Interface mutations in a minibinder designed against a probable molybdenum cofactor guanylyltransferase

The target is a probable molybdenum cofactor guanylyltransferase from Capnocytophaga: MKAVVLAGGKSSRMGQDKALILFNEKPLLLHITNILQEVNSKVYISGKKGAYNSFPYPQIADVYPEKGPLGGIYSALEYCKDDILVCPCDMPFINTYILHFLLLNYDPTRISVLEFNGQIFPTLGIYPYNVASALKTFIENDILQLQKVLTALNAQKIAYPVHPNTKRYFTNLNTPEDLKIQTFSN

The starting binder has 70 residues: MKPIEDMTIPELMERIEEAKQRIARAGRGNAPQEDKEELRELRTEAFFKLIAEGEKPWKYFDFRDSYLFV

Structure prediction before any mutation:
Amino acid sequence: MKAVVLAGGKSSRMGQDKALILFNEKPLLLHITNILQEVNSKVYISGKKGAYNSFPYPQIADVYPEKGPLGGIYSALEYCKDDILVCPCDMPFINTYILHFLLLNYDPTRISVLEFNGQIFPTLGIYPYNVASALKTFIENDILQLQKVLTALNAQKIAYPVHPNTKRYFTNLNTPEDLKIQTFSN
Amino acid sequence: MKPIEDMTIPELMERIEEAKQRIARAGRGNAPQEDKEELRELRTEAFFKLIAEGEKPWKYFDFRDSYLFV
């Protein structure tokens, strides 16, 4: 199994590449790659070709640009020729607890994604290599909504228990205001 | 039968090992879904009890055991 950070393009809401935004003096991308290295020694960055060359990780070029995260996931599966553990770059509070919970409970015969408080996280999960051809078919037919793809492929939903401190783990950074709140709490 | 939530960590780990052995003995693809679900519930309870004790749960599980998909 290989670990892959999905480094998306620029967000119009933040006006810059989310992966490169500094959090505690480090790019978000490096926070995520550091956490992935604690659970897997083979960490890759998936994103725009050449955009992350300064980082000390191998890069996977997205072969379906503008096809959203589904394109990045497929590109990573084909590049790695292996099952992949995927993480988004915009959830900086992902930690070893939620990753180990995913690793403890996943089904290697199908897609497994984390669920929290009734919400699924398609970019926080394990994608077996055996789904790569099906993902290609969805992409080529412009079926890009991850929830529809996960339903069609009978993906496993792994519910992370709701506790007072666990809501933070699943927080997305969508605005500069989100970043200010999270940097103060430590 | 003691509810899972009332089990101690040692009791949970013993029950986890028993459930893993039952799934393994059934053979690849033959274990009942309810046995897989029981293993998941036991592991989940042990995971969060370990967190509550200040432990790192990954020290107590072998993540190479793929019994959930048997």

The site centres on a target helix that exposes Tyr97, His100, Phe101, Leu103 and Leu104, beside a loop bearing Tyr160, Pro161 and His163. The binder faces this largely nonpolar surface with its second helix, the following loop and its third helix. All structures and binding outcomes here are computed predictions, not laboratory measurements. Each mutant is made from the baseline, the best design so far, and every mutation is in the binder.

F63Y scores level with the baseline. Phe63, in the binder's third helix, lies against target His100, Leu103 and Leu104. Tyrosine keeps both leucine contacts but leaves the histidine. The added hydroxyl appears tolerated without benefit, and the baseline is unchanged.

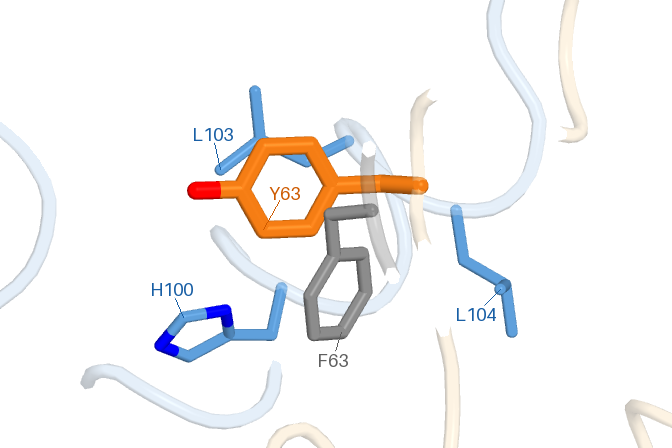
F63Y beside target His100, Leu103 and Leu104, with the old side chain gray, the new one orange and target residues blue. In every panel, a dashed line is a polar contact in that particular model; only those that persist from model to model count as bonds in the text.

I51T also scores about the same as the baseline and is not kept. In the second helix, threonine touches target Tyr97 as isoleucine does, and the backbone of binder Glu55 gains a hydrogen bond to that tyrosine. This bond may offset the smaller nonpolar surface.

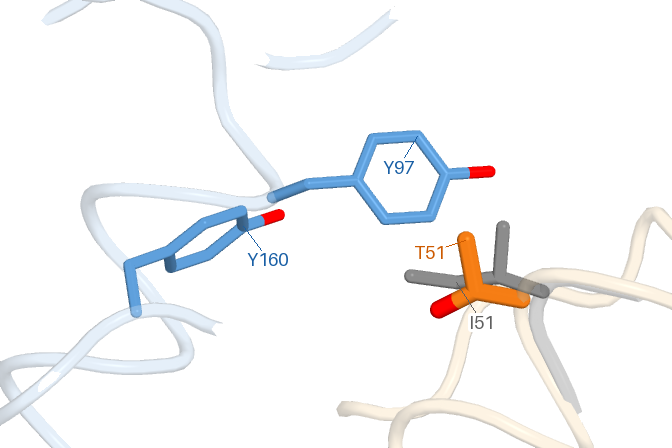
I51T with target Tyr97 and Tyr160.

R43E scores below the baseline. Arg43, in the binder's second helix, rests on target Leu104 and hydrogen-bonds to its backbone. The mutant cannot be placed reliably on the target, plausibly because glutamate is shorter and cannot donate that bond.

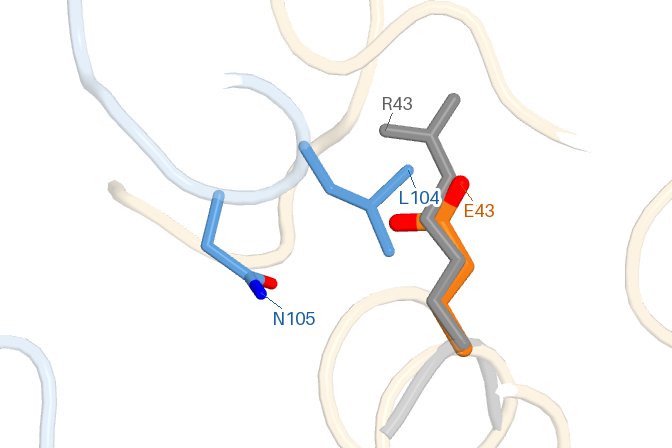
R43E overlaid on the baseline pose, near target Leu104 and Asn105.

Together, F63Y and S66V score far above the baseline. In the binder's third helix, Ser66 only grazes target Pro108, whereas valine nestles against Leu104, Tyr106 and Pro108. Binder Tyr63 keeps its leucine contacts and now hydrogen-bonds to target His100, although binder Arg43 and Phe47 lose their packing against target Leu104 and His100, respectively. Since F63Y alone is neutral, the gain probably comes from valine filling a nonpolar patch, by itself or in concert with the tyrosine. Both mutations enter the baseline.

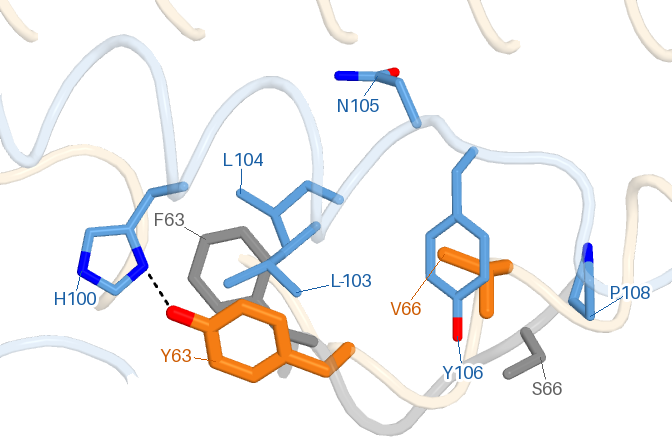
F63Y and S66V with target His100, Leu103, Leu104, Tyr106 and Pro108.

F47L scores far below this new baseline. From the binder's second helix, Phe47 spans target Tyr97, Phe101 and Leu104, and with leucine no dependable complex is predicted. Hydrophobicity alone seems insufficient where a broad ring can meet two aromatic neighbours.

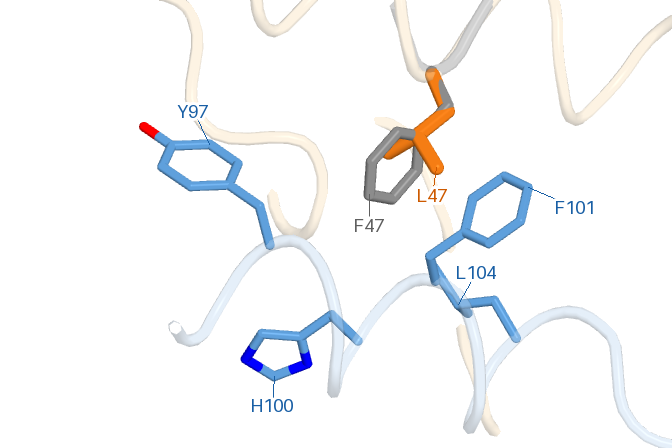
F47L overlaid on the baseline pose, with target Tyr97, His100, Phe101 and Leu104.

The double mutant R40Q with F48I scores below the baseline. Both positions lie in the second helix. Glutamine loses the arginine's hydrogen bond to the backbone of target Asn105 and only brushes Asn105 and Gln156. Binder Phe48 contacts target Phe101, Tyr160, Pro161 and His163, of which isoleucine retains just Pro161. Nearby binder residues gain some contacts, but Val66 leaves target Leu104 and Pro108. Either mutation could be responsible.

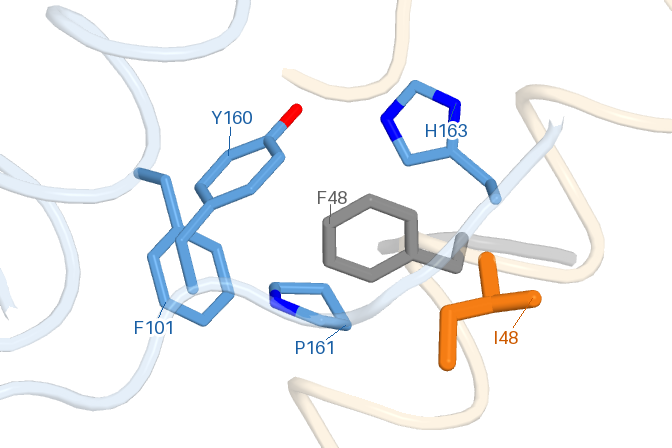
F48I with target Phe101, Tyr160, Pro161 and His163.

With V66R, the design scores far below the baseline. Arginine lies against target Tyr106 and hydrogen-bonds to it, but gives up valine's contacts with Leu104 and Pro108, while binder Val70 leaves target Thr109. The new bond and some added packing elsewhere apparently cannot replace a compact nonpolar side chain here.

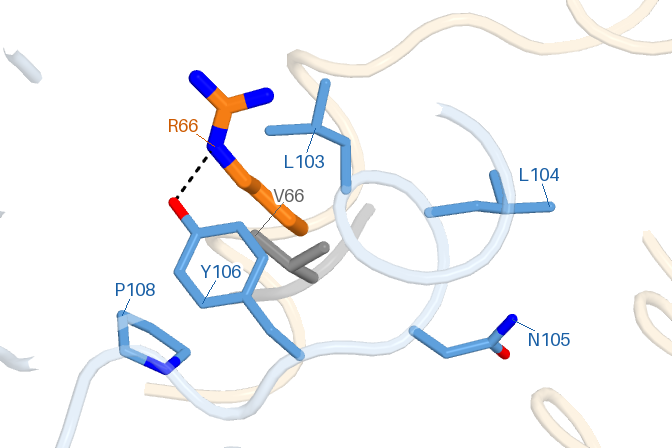
V66R with target Leu104, Tyr106 and Pro108.

F61I combined with D62E scores far below the baseline. In the binder's loop, Phe61 presses against target Leu104, which isoleucine scarcely reaches. Asp62 skims the same leucine, and glutamate makes no lasting contact. Binder Val66 also loses its whole patch, suggesting that changes in this loop can unseat the third helix.

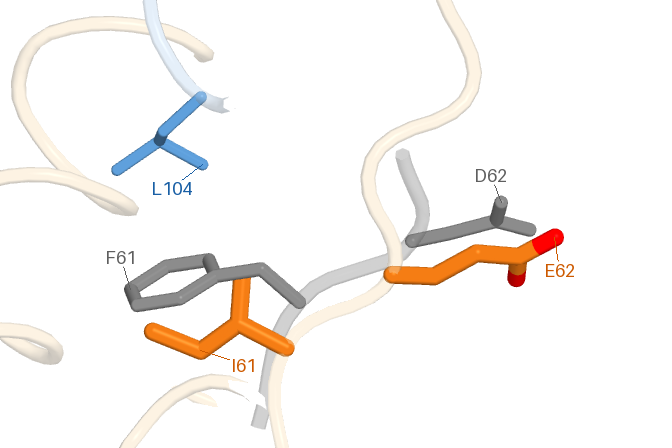
F61I and D62E with target Leu104.

The pair W58L and F61M also scores far below the baseline. Binder Trp58, in the same loop, covers target Thr96, Tyr97 and His100, while leucine reaches only His100. Methionine preserves the contact with target Leu104, but the binder shifts, losing its hydrogen bonds to Asn105 and His100 and the contact between binder Tyr67 and target Pro108. The loop's rings may help set the binder's orientation, though this mutant does not separate their roles.

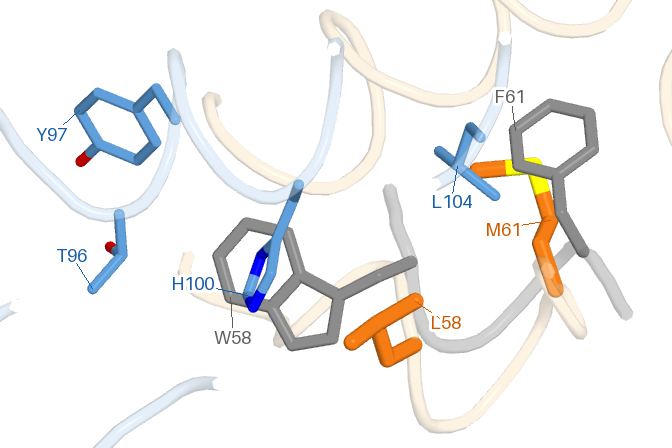
W58L and F61M with target Thr96, Tyr97, His100 and Leu104.

F61K scores far below the baseline, and its position on the target is uncertain. A flexible, charged side chain replaces the ring that covers target Leu104, and is probably a poor partner for that nonpolar surface.

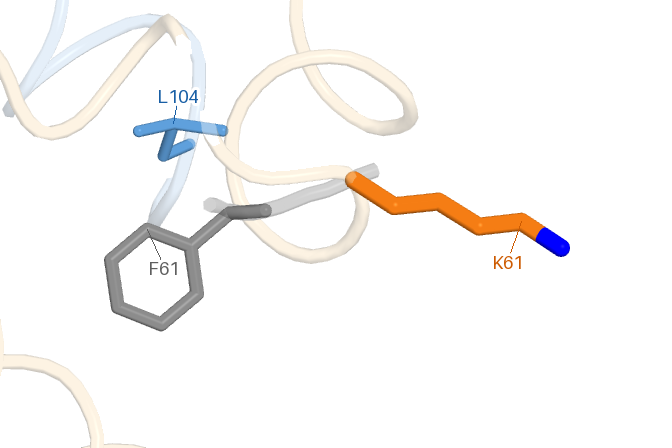
F61K overlaid on the baseline pose, beside target Leu104.

Introducing V66K and F69L gives a mutant that scores far below the baseline. Like arginine, lysine keeps target Tyr106 but misses Leu104 and Pro108. Binder Phe69, in the third helix, lightly touches target Leu104 and Tyr106, while leucine has no stable contact. The hydrogen bond from binder Arg40 also disappears. The result fits a preference for valine over long, charged residues, although F69L may contribute.

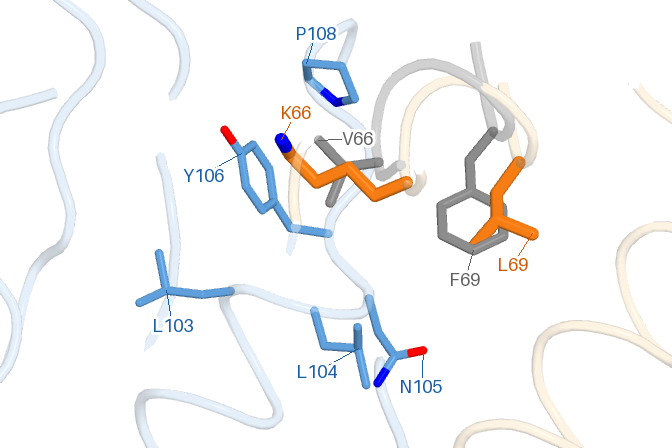
V66K and F69L with target Leu104, Tyr106 and Pro108.

F61L with D62R scores far below the baseline. The original loop residues both face target Leu104, and the mutant has no well-defined placement. Every replacement of binder Phe61 so far accompanies a large drop, which suggests that its ring matters, but only lysine is tested alone.

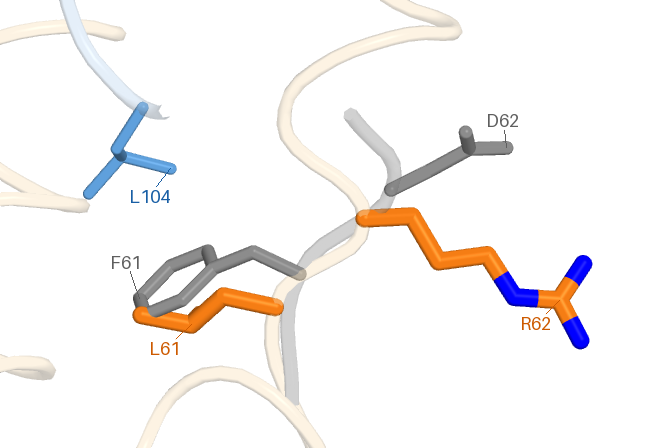
F61L and D62R with target Leu104.

F69I scores below the baseline. Isoleucine trades glancing contacts with target Leu104 and Tyr106 for packing against Asn105. Binder Val70 moves from target Thr109 to Asp107, and binder Phe47 gains target His100. These exchanges do not clearly explain the decline.

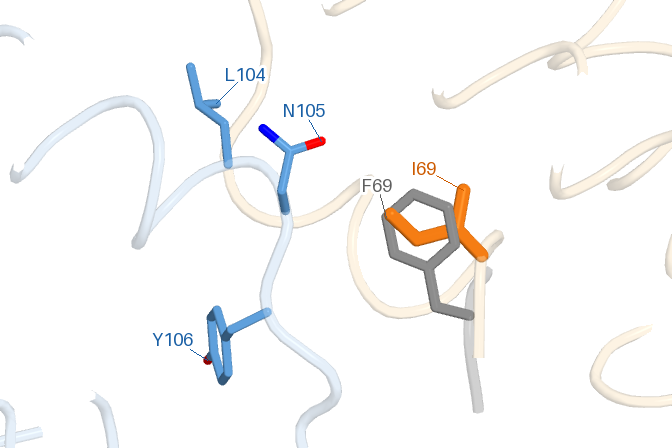
F69I with target Leu104, Asn105 and Tyr106.

On its own, W58L scores far below the baseline and yields no reliable arrangement of the two chains. Losing the tryptophan is therefore costly even with binder Phe61 intact, presumably because leucine cannot match the indole's reach across target Thr96, Tyr97 and His100.

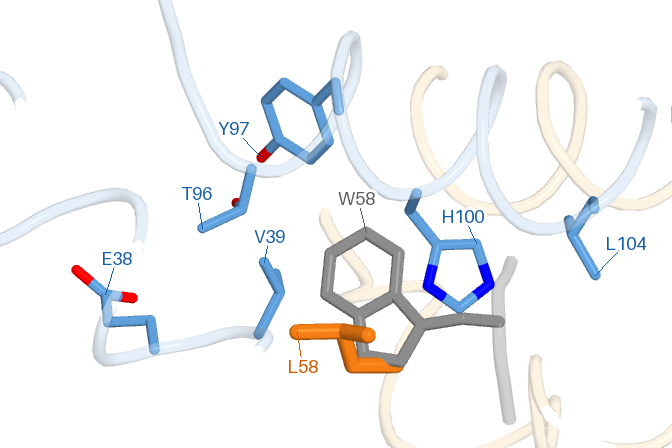
W58L with target Thr96, Tyr97, His100 and Leu104.

The mutant carrying F48E and V66P scores far below the baseline, and its contacts cannot be assigned with confidence. Glutamate would bring a charge to the largely nonpolar surface around target Pro161, while proline could distort the binder's third helix near target Tyr106. Either or both may account for the drop.

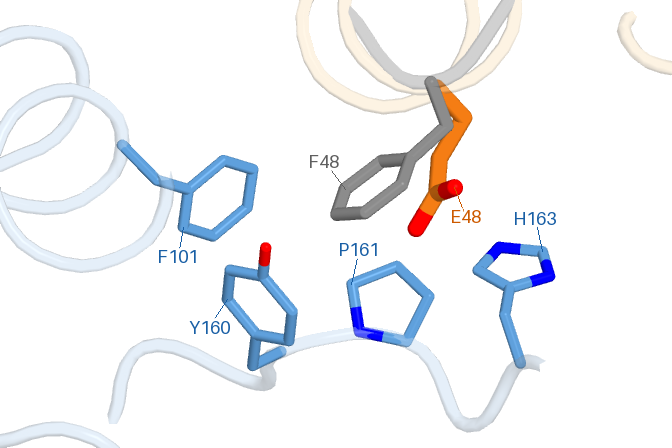
F48E overlaid on the baseline pose, with target Phe101, Tyr160, Pro161 and His163.

F47V scores far below the baseline, again without a trustworthy placement. Valine is smaller still than leucine and less suited to a helix. The two substitutions together suggest that an aromatic ring is needed to bridge target Tyr97, Phe101 and Leu104.

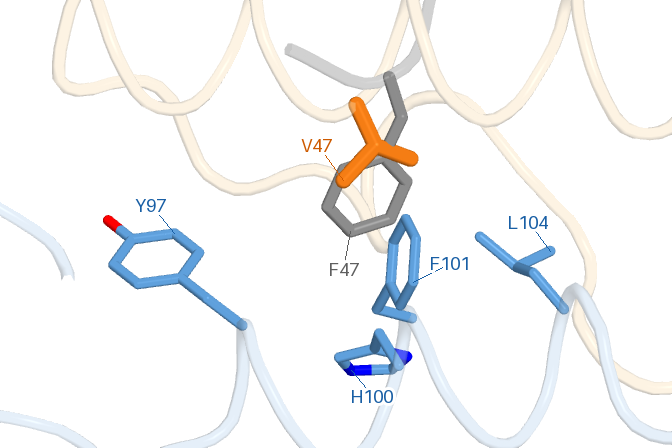
F47V with target Tyr97, His100, Phe101 and Leu104.

W58Y plus V66F scores far below the baseline, leaving the binding geometry unresolved. Tyrosine offers less surface than tryptophan to target Thr96, Tyr97 and His100, and phenylalanine may crowd the patch that valine occupies. Their effects cannot be separated.

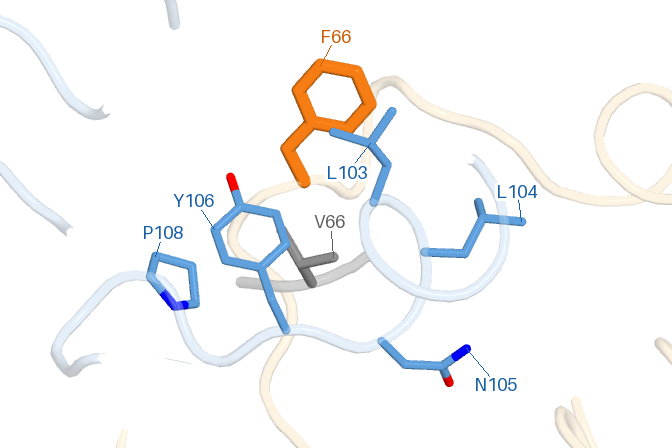
V66F overlaid on the baseline pose, with target Leu104, Tyr106 and Pro108.

F48M scores above the baseline and is carried forward. Methionine keeps target Pro161 and His163 while giving up Phe101 and Tyr160, so the contacts alone do not explain the gain. Its flexible, unbranched chain may settle against this target loop more easily than a rigid ring, and it retains the His163 contact that isoleucine at this position lacks.

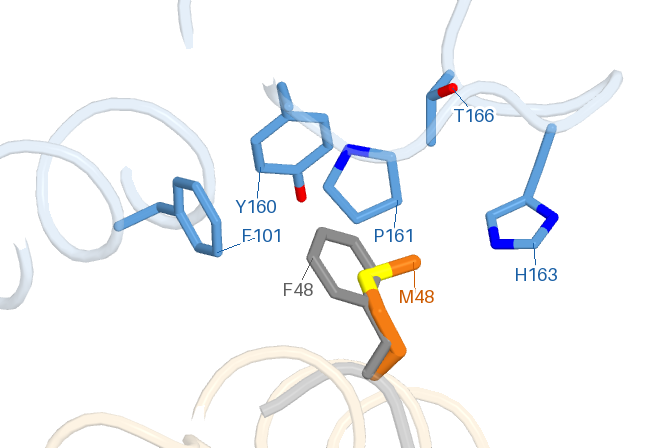
F48M with target Phe101, Tyr160, Pro161, His163 and Thr166.

The best design carries F48M, F63Y and S66V, scores far above the starting binder and has a confidently predicted interface: MKPIEDMTIPELMERIEEAKQRIARAGRGNAPQEDKEELRELRTEAFMKLIAEGEKPWKYFDYRDVYLFV

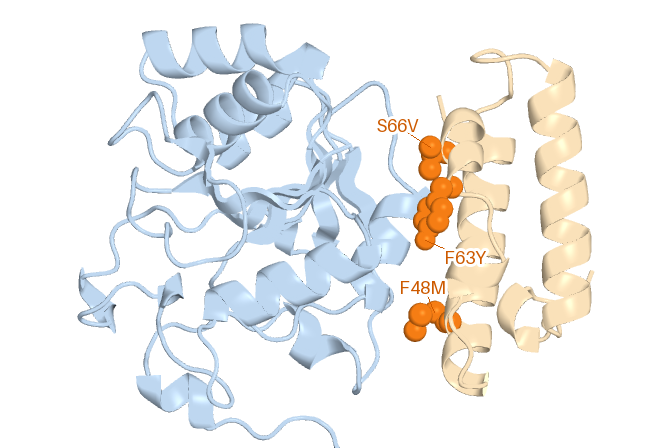
The final complex, with the target pale blue, the binder pale orange and the side chains changed by F48M, F63Y and S66V as orange spheres.

The predictions favor a binder that covers the target helix from Thr96 to Leu104 with aromatic side chains: Phe47 from the second helix, and Trp58 and Phe61 from the loop. They also favor a compact nonpolar valine at binder position 66, against target Leu104, Tyr106 and Pro108, paired with a tyrosine at 63 that hydrogen-bonds to target His100. Methionine is the preferred residue tried at binder position 48, facing target Pro161 and His163, and arginine at 43 supplies a hydrogen bond to the target backbone.

For predicted binding, the changes to avoid are smaller aliphatic residues at binder positions 47 and 58, positive charge at 61 or 66, glutamate at 43 and isoleucine at 69. Aliphatic residues at 61, glutamate at 48, and proline or phenylalanine at 66 also look unfavorable, although that evidence comes only from double mutants.